# Side-chain recognition between a minibinder and an NmrA family regulator

The target is an NmrA family transcriptional regulator from the Terrabacteria group, possibly a single domain of it.

Target sequence: MENAVAGQEAVISALGPTRPPIPGMMETAARNIVAAMQKADIRRLISTTGAGVRDPQDQPKLIDHLMKGLLTLLAGEVLRDSAANVEILRASDLDWTIVRYPRLLDAPHTGKYRVGYIGKDSGSQLSRADGADFVLKELVQGKYIHQMPVVSY

Starting binder sequence: SDAALKAIRRFLFGYDEDEEDDDFDYEDADIRLALVRRTPDGLEITFFYEDVNTGEAVVETRDFQ

The two are predicted to dock like this:
């Protein structure tokens, strides 16, 4: 493939909750990121979020509903802000991929994990090293443009 | 490359399993952004984050093969 791809630009956005959480911060960040990327004419975005934010392709089982219920009870404002962030990115004209991570572990890089949706080719854990592995591969491959996969074991 | 993987891991999560000391803690940063340019020899990544103590933007550019 032509290295006119050299000079092709992408943005990686990693959103973590503030300490303490600031209401609407993730939503505001999404608006600012989209605006800045449009102004700079950069179309490729890889953003990360937690598996608690759902996608229409998800097939949640009973346990997945219970886990989301517990997350909503314990961290509902953060979950809603994350969902609002995701909706802004999805509504944009960017070439976005939204990576959803389950519980992250401090475990070695394996290169062996699944890419799926809640209740379909997904599990509850991933190492941070393998989370980074997916992002690095997706920067090159662009397999999940306009998708929100869960990356897990 | 292995160096790019470690840099992205640290950017995304604030940890580098191979480092003895993590004086800089990416986990305290509110929002982390990186600009990636694909080059003929690899990747050029510019990291943008906010210093949680000062509120100042910090910018660092690295090249990877």
């Amino acid at each position: 493939m032509e290295n006119a791809v050299a000079g092709q630009e992408a943005v990686i956005s990693a959103l973590g909750p503030t300490r303490p959480p600031i209401p609407g911060m993730m939503e505001t960040a999404a608006r600012n990121i989209v605006a800045a990327m449009q102004k700079a004419d950069i179309r490729r975005l890889i953003s990360t979020t937690g598996a608690g934010v759902r996608d229409p392709q998800d097939q949640p089982k009973l346990i997945d509903h219970l886990m989301k219920g517990l997350l909503t009870l314990l961290a509902g404002e953060v979950l809603r802000d994350s969902a609002a962030n995701v909706e802004i990115l999805r509504a944009s004209d960017l070439d976005w991929t939204i990576v959803r991570y389950p519980r992250l572990l401090d475990a070695p890089h394996t290169g062996k994990y699944r890419v799926g949706y809640i209740g379909k080719d997904s599990g509850s854990q991933l190492s941070r090293a393998d989370g980074a592995d997916f992002v690095l591969k997706e920067l090159v491959q662009g397999k999940y443009i306009h998708q929100m996969p869960v990356v897990s074991y | 490359s292995d160096a790019a993987l470690k840099a992205i891991r640290r950017f995304l999560f604030g940890y580098d399993e191979d480092e003895e000391d993590d004086d800089f803690d990416y986990e305290d940063a509110d929002i982390r952004l990186a600009l990636v340019r694909r080059t003929p020899d690899g990747l050029e990544i510019t990291f943008f984050y906010e210093d949680v103590n000062t509120g100042e933007a910090v910018v660092e550019t690295r090249d990877f093969q």

All structures and outcomes described here come from computation and remain unverified by experiment.

1. Our calculations indicate that F13V, D30N and R38L together strongly disfavor complex formation. In the starting binder, helix residue Phe13 rests on the target's Tyr101, Leu104 and Arg128. On the binder's first strand, Asp30 meets target Thr18 and Met25, and Arg38 meets Gln8 and Val140. The variant cannot be placed reliably, so the cause is uncertain, and the starting design remains the running best.

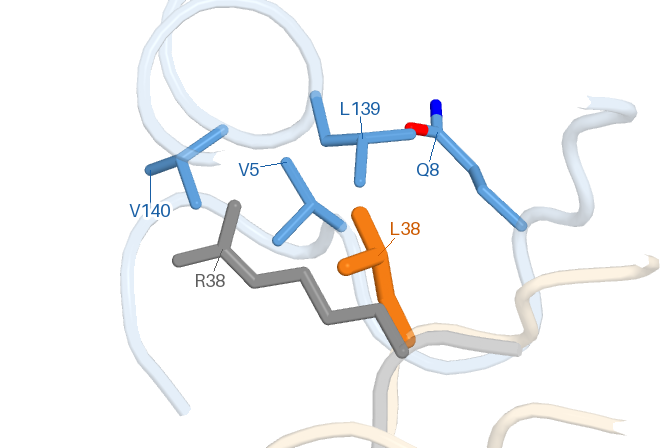
R38L near target Gln8, Leu139 and Val140, with the old side chain gray, the new one orange and target residues blue. These views use one predicted model apiece and draw its polar contacts as dashes; the text follows the consensus of the predictions, so the two can differ.

2. The variant with L35R and N53Q is predicted to bind far better and becomes the running best. On the first strand, Leu35 only grazes the target, whereas Arg35 forms a salt bridge with target Glu9 and lies against Ile42. Loop residue Gln53 merely brushes target Arg19 and Pro20. Charge pairing is a plausible contributor, although the changes are not separated.

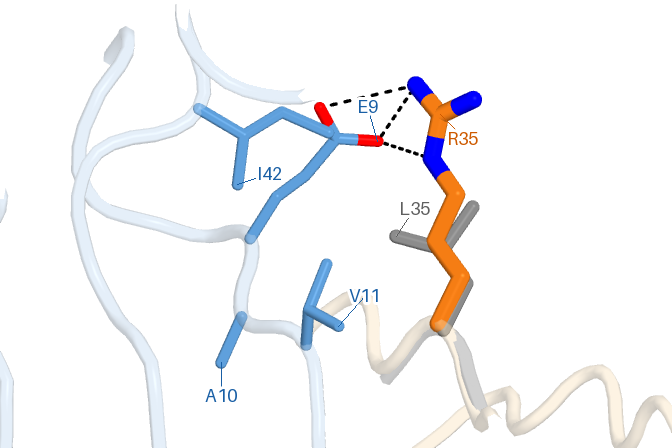
L35R with target Glu9, Ala10, Val11 and Ile42.

3. Following D22T, E27R and Q53N, predicted binding is reduced, and the variant is set aside. Binder loop positions 22 and 27 make no lasting contact before or after, while the shorter Asn53 trades a faint touch on target Arg19 and Pro20 for one on Ile22. These contacts do not explain the loss.

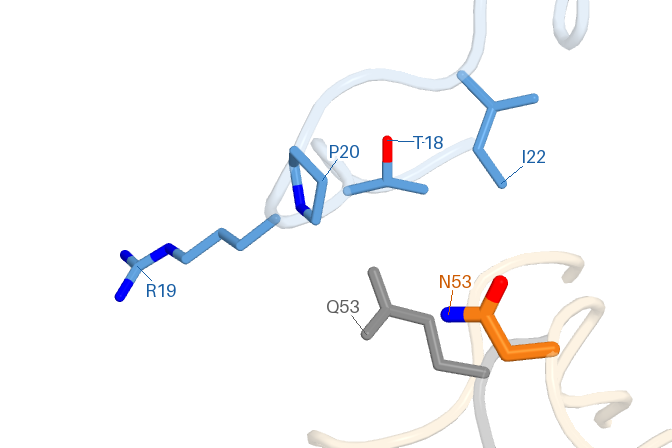
Q53N with target Thr18, Arg19, Pro20 and Ile22.

4. Modelled binding under I31F and V36L is severely impaired, and neither strand change is kept. Phe31 reaches target Leu15, Ala29 and Ile33, where isoleucine only skims Leu15. Leu36 retains valine's backbone hydrogen bond to target Ala10 but no longer packs against that residue. Both changes remove β-branched side chains, which suit strands, and the added bulk may fit poorly.

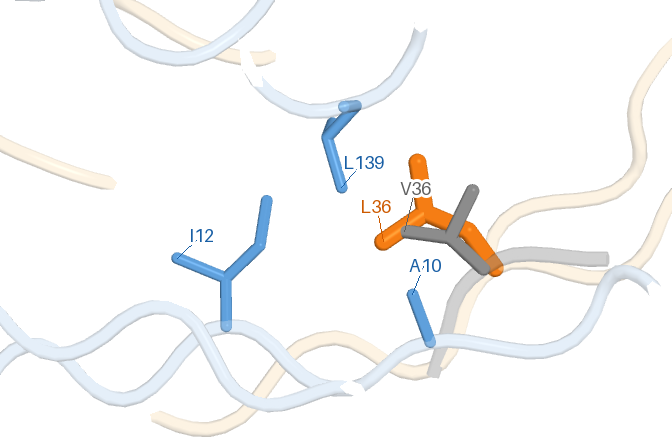
V36L with target Ala10, Ile12 and Leu139.

5. Our calculations indicate that L5R, A34V and R38K strongly disfavor association, leaving the running best in place. Helix residue Leu5 normally lies on target His109, Ala132 and Asp133, while Ala34 and Arg38 pair through their backbones with target Ile12 and Gln8. No dependable arrangement emerges for the variant. Burying a charge at position 5 could be costly, but this is conjecture.

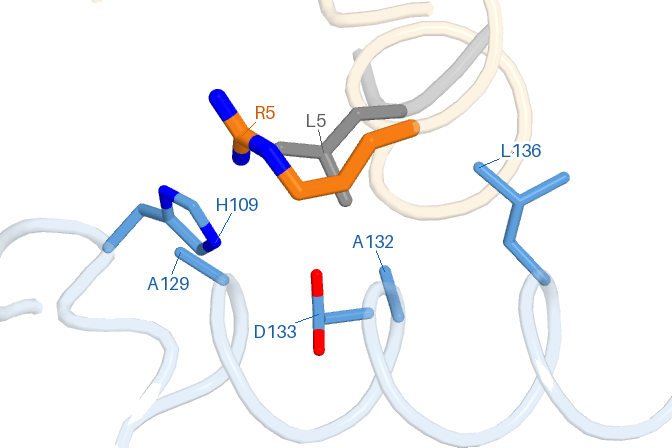
L5R with target His109, Ala132, Asp133 and Leu136.

6. The variant with F13Y and V36F is dropped, as it is expected to bind far worse. Tyr13 keeps target Leu104 and Arg128 but loses Tyr101, and Phe36 keeps target Ala10 and Leu139 but loses Ile12. Each larger side chain thus gives up a neighbor, suggesting a mismatch of shape at one or both sites.

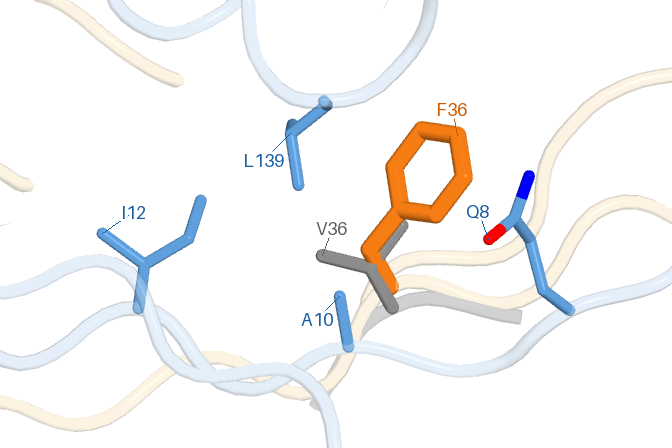
V36F with target Ala10, Ile12 and Leu139.

7. Following R9M, E27R and D30S, computed binding is enhanced, giving a new running best. Helix residue Met9 keeps arginine's contacts with target Arg128 and Ala129 and adds Ala132, while removing a positive charge beside Arg128. Ser30 exchanges aspartate's packing on target Thr18 for a backbone hydrogen bond with Gly16. The binder's Arg27 stays clear of the target. Less repulsion and longer strand pairing may both help.

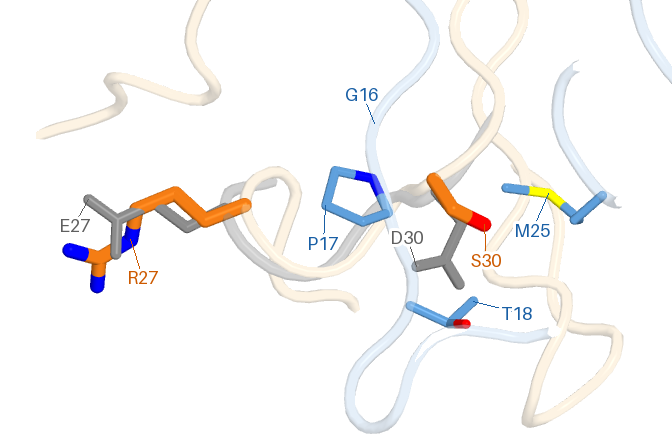
D30S and E27R, shown with target Gly16, Pro17, Thr18 and Met25.

8. Predicted binding under A4L and D51N is improved, and both changes join the running best. Helix residue Leu4 meets target Leu136, as alanine does, but offers more nonpolar surface, and the binder's Leu5 and Ile8 now reach Leu136 too. Ser30 gains a hydrogen bond to the backbone of target Pro17. Position 51, on the second strand, remains without steady contact, so fuller burial of Leu136 is a likely, though unisolated, explanation.

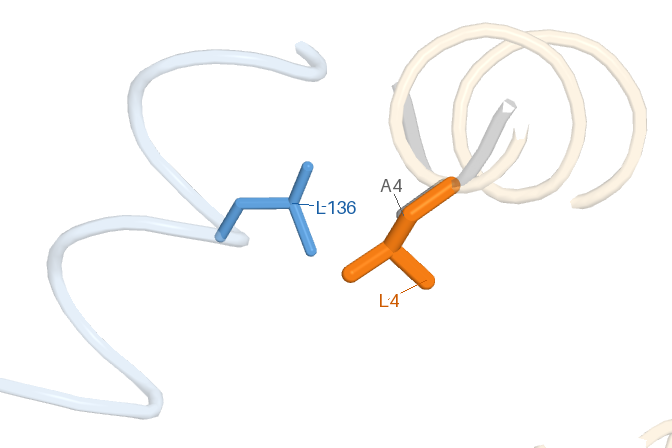
A4L with target Leu136.

9. Our calculations indicate that S30L and I31Y disfavor complex formation, so neither is retained. Leu30 packs against target Gly16 and Thr18 but lacks serine's hydrogen bond to Pro17. Tyr31 adds target Ala29 to isoleucine's contact with Leu15, while the binder's Gln53 leaves Thr18. The extra packing apparently fails to repay what is lost.

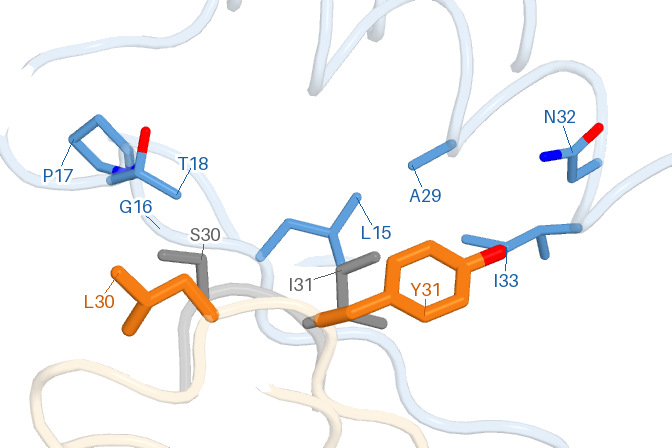
S30L and I31Y with target Leu15, Gly16, Pro17, Thr18 and Ala29.

10. The variant with L12Y and Q53S is predicted to bind much more weakly and is discarded. Helix residue Leu12 sits on target Ala132 and Val135. Tyrosine leaves Ala132 and extends toward Ile12, Ala14 and Thr48, while the binder's Phe13 loses target Tyr101. The shorter Ser53 scarcely reaches target Thr18, where glutamine packs. A hydroxyl may be hard to accommodate in the largely nonpolar site around position 12.

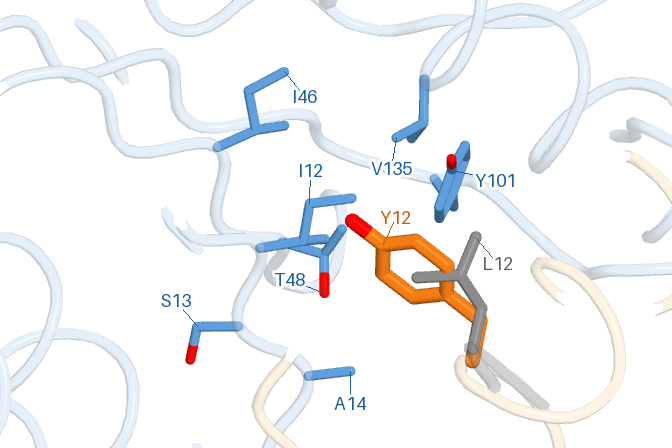
L12Y with target Ile12, Ala14, Thr48, Tyr101 and Val135.

11. Following L12F and F13W, modelled binding is essentially unaltered, and the running best stands. Phe12 trades target Ala132 for Ile12, Ala14 and Thr48, as tyrosine does, but carries no hydroxyl. Trp13 preserves phenylalanine's contacts with target Tyr101, Leu104 and Arg128 and adds Gly131. This aromatic pair seems tolerated without advantage.

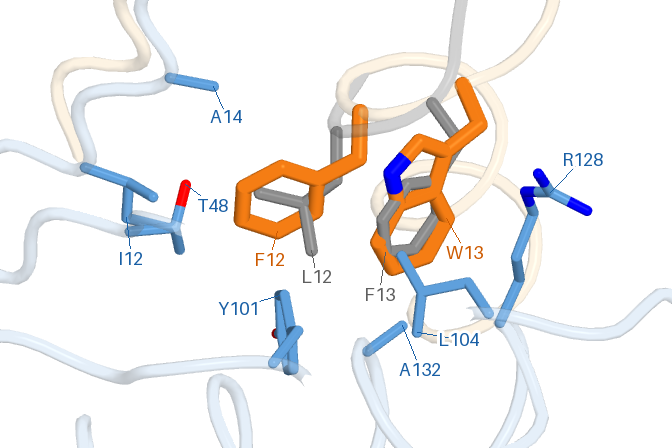
L12F and F13W with target Ile12, Ala14, Thr48, Tyr101, Leu104 and Arg128.

12. Computed binding under M9I, S30N and R35L is preserved without gain, so the changes are not adopted. Ile9 loses target Arg128, and Leu35 gives up the salt bridge with Glu9. Asn30 keeps serine's hydrogen bonds and adds packing on target Thr18 and Met25. Either gains offset losses, or the salt bridge matters less than variant 2 suggests.

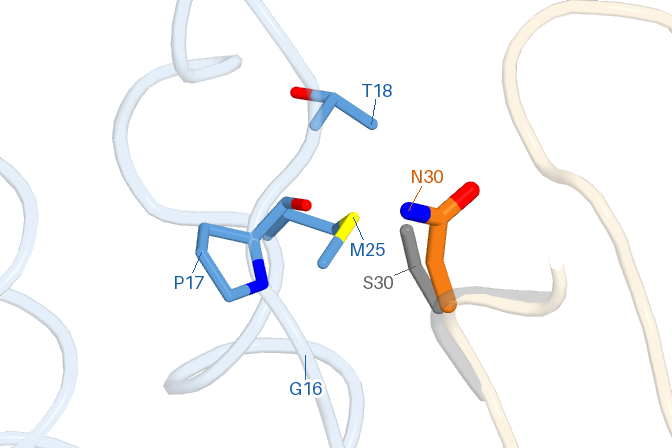
S30N with target Gly16, Pro17, Thr18 and Met25.

13. Our calculations indicate that L12M and A34L disfavor association, and both are left behind. Met12 adds target Ala14 and Tyr101 to leucine's contacts, and Leu34 gains packing on target Ile12. Meanwhile the binder's Phe13 loses Tyr101 and its Val36 loses Ile12. The new side chains appear to displace their neighbors from established contacts.

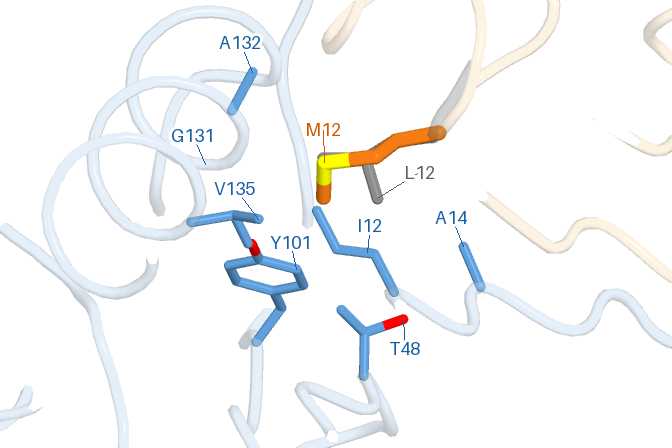
L12M with target Ala14, Tyr101, Ala132 and Val135.

14. The variant with I8M and S30N brings no clear predicted gain or loss and is not carried forward. Helix residue Met8 keeps isoleucine's contacts with target Ala132 and Leu136 and adds Ile12, although the binder's Met9 loses Ala132. Asn30 again retains serine's hydrogen bonds while reaching target Thr18 and Met25. Both changes appear conservative here.

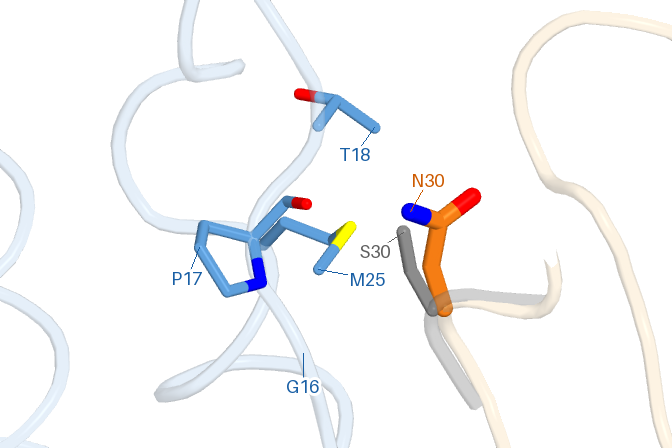
S30N with target Gly16, Pro17, Thr18 and Met25.

15. Following I8F and R32L, predicted binding is sharply reduced, and the running best is unchanged. Phe8 leaves target Ala132 for Ile12 and Val135. Strand residue Leu32 keeps arginine's backbone pairing with target Ala14 and adds Leu15, but the binder's Ile31 loses Leu15 and Ser30 loses its bond to Pro17. A rigid ring may unseat the helix, or leucine may disturb the strand.

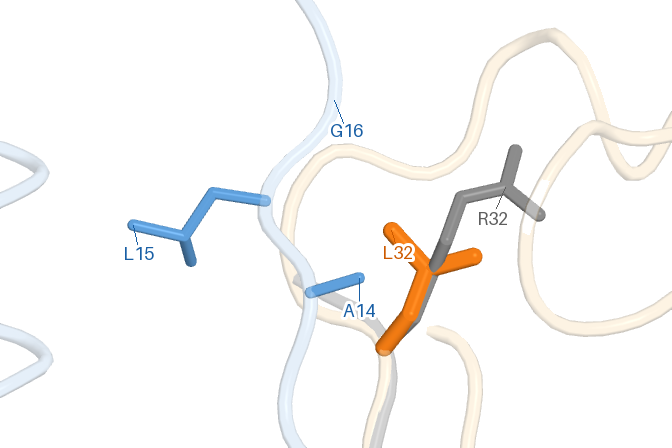
R32L with target Ala14, Leu15 and Gly16.

16. Modelled binding under R32K, L33F and R38H is impaired, so none is kept. Lys32 reproduces arginine's contacts with target Ala14, and His38 pairs through its backbone with target Gly7 and Gln8, which Arg38 now only brushes. Phe33 retains leucine's contact with target Ile33 but loses Ser13, and the binder's Ser30 and Ile31 lose target Pro17 and Leu15, respectively. Mid-strand crowding may outweigh the added pairing.

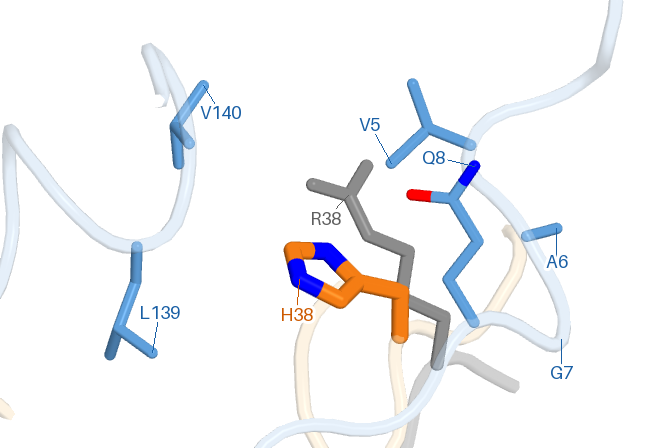
R38H with target Gly7, Gln8, Leu139 and Val140.

17. Our calculations indicate that L12W and F13L strongly disfavor complex formation, and the variant is rejected. Trp12 gives up target Val135 and spreads onto Thr48, Tyr101 and Gly131. Leu13 keeps only target Arg128, losing Tyr101 and Leu104. A large ring at position 12 does not seem to substitute for one at position 13.

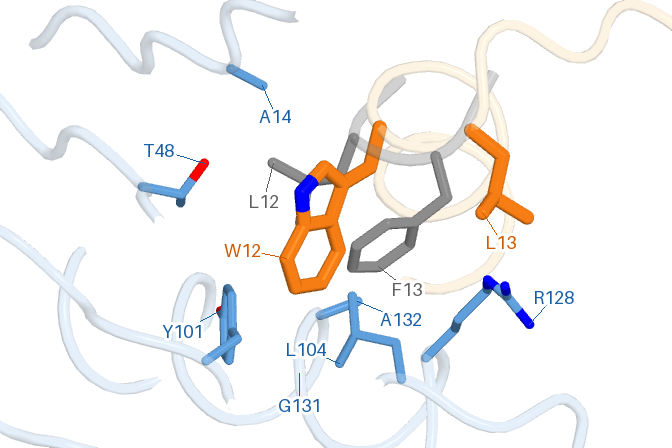
L12W and F13L with target Thr48, Tyr101, Leu104, Arg128 and Ala132.

The best design overall is variant 8, which carries A4L, R9M, E27R, D30S, L35R, D51N and N53Q. Its interface is modelled with confidence, and it is predicted to bind far better than the starting design.

Final binder sequence: SDALLKAIMRFLFGYDEDEEDDDFDYRDASIRLARVRRTPDGLEITFFYENVQTGEAVVETRDFQ

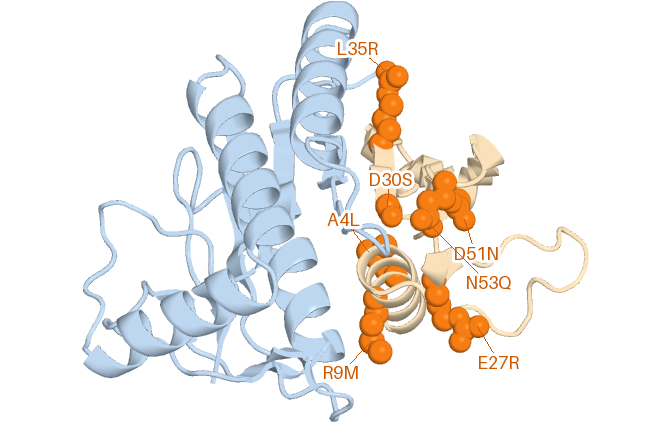
The final complex, with the target pale blue, the binder pale orange and side chains that differ from the start as orange spheres.

Against this target, the predictions favor a nonpolar helix face beside a strand that pairs with the target's backbone. On the helix, they favor leucine at binder positions 4 and 5 and isoleucine or methionine at 8 to cover target Leu136, with uncharged methionine at 9 beside Arg128. Position 12 suits leucine against target Ala132 and Val135, and position 13 suits phenylalanine against Tyr101, Leu104 and Arg128. Phenylalanine at 12 with tryptophan at 13 is also tolerated.

On the strand, binder positions 30, 32, 34 and 36 pair with target Gly16, Ala14, Ile12 and Ala10. The predictions favor serine or asparagine at 30, able to hydrogen-bond to target Pro17, and the original Ile31, Arg32, Leu33, Ala34 and Val36. Arginine at 35 complements target Glu9 but may be dispensable, and loop residue Gln53 covers target Thr18.

Because every variant combines changes, the cautions are inferences. The predictions argue against extra bulk at binder positions 31, 33, 34 and 36, a charge at 5, an aromatic ring at 8, and any change that draws residue 13 away from target Tyr101. Added contacts seem to offer little when they cost a neighbor its own.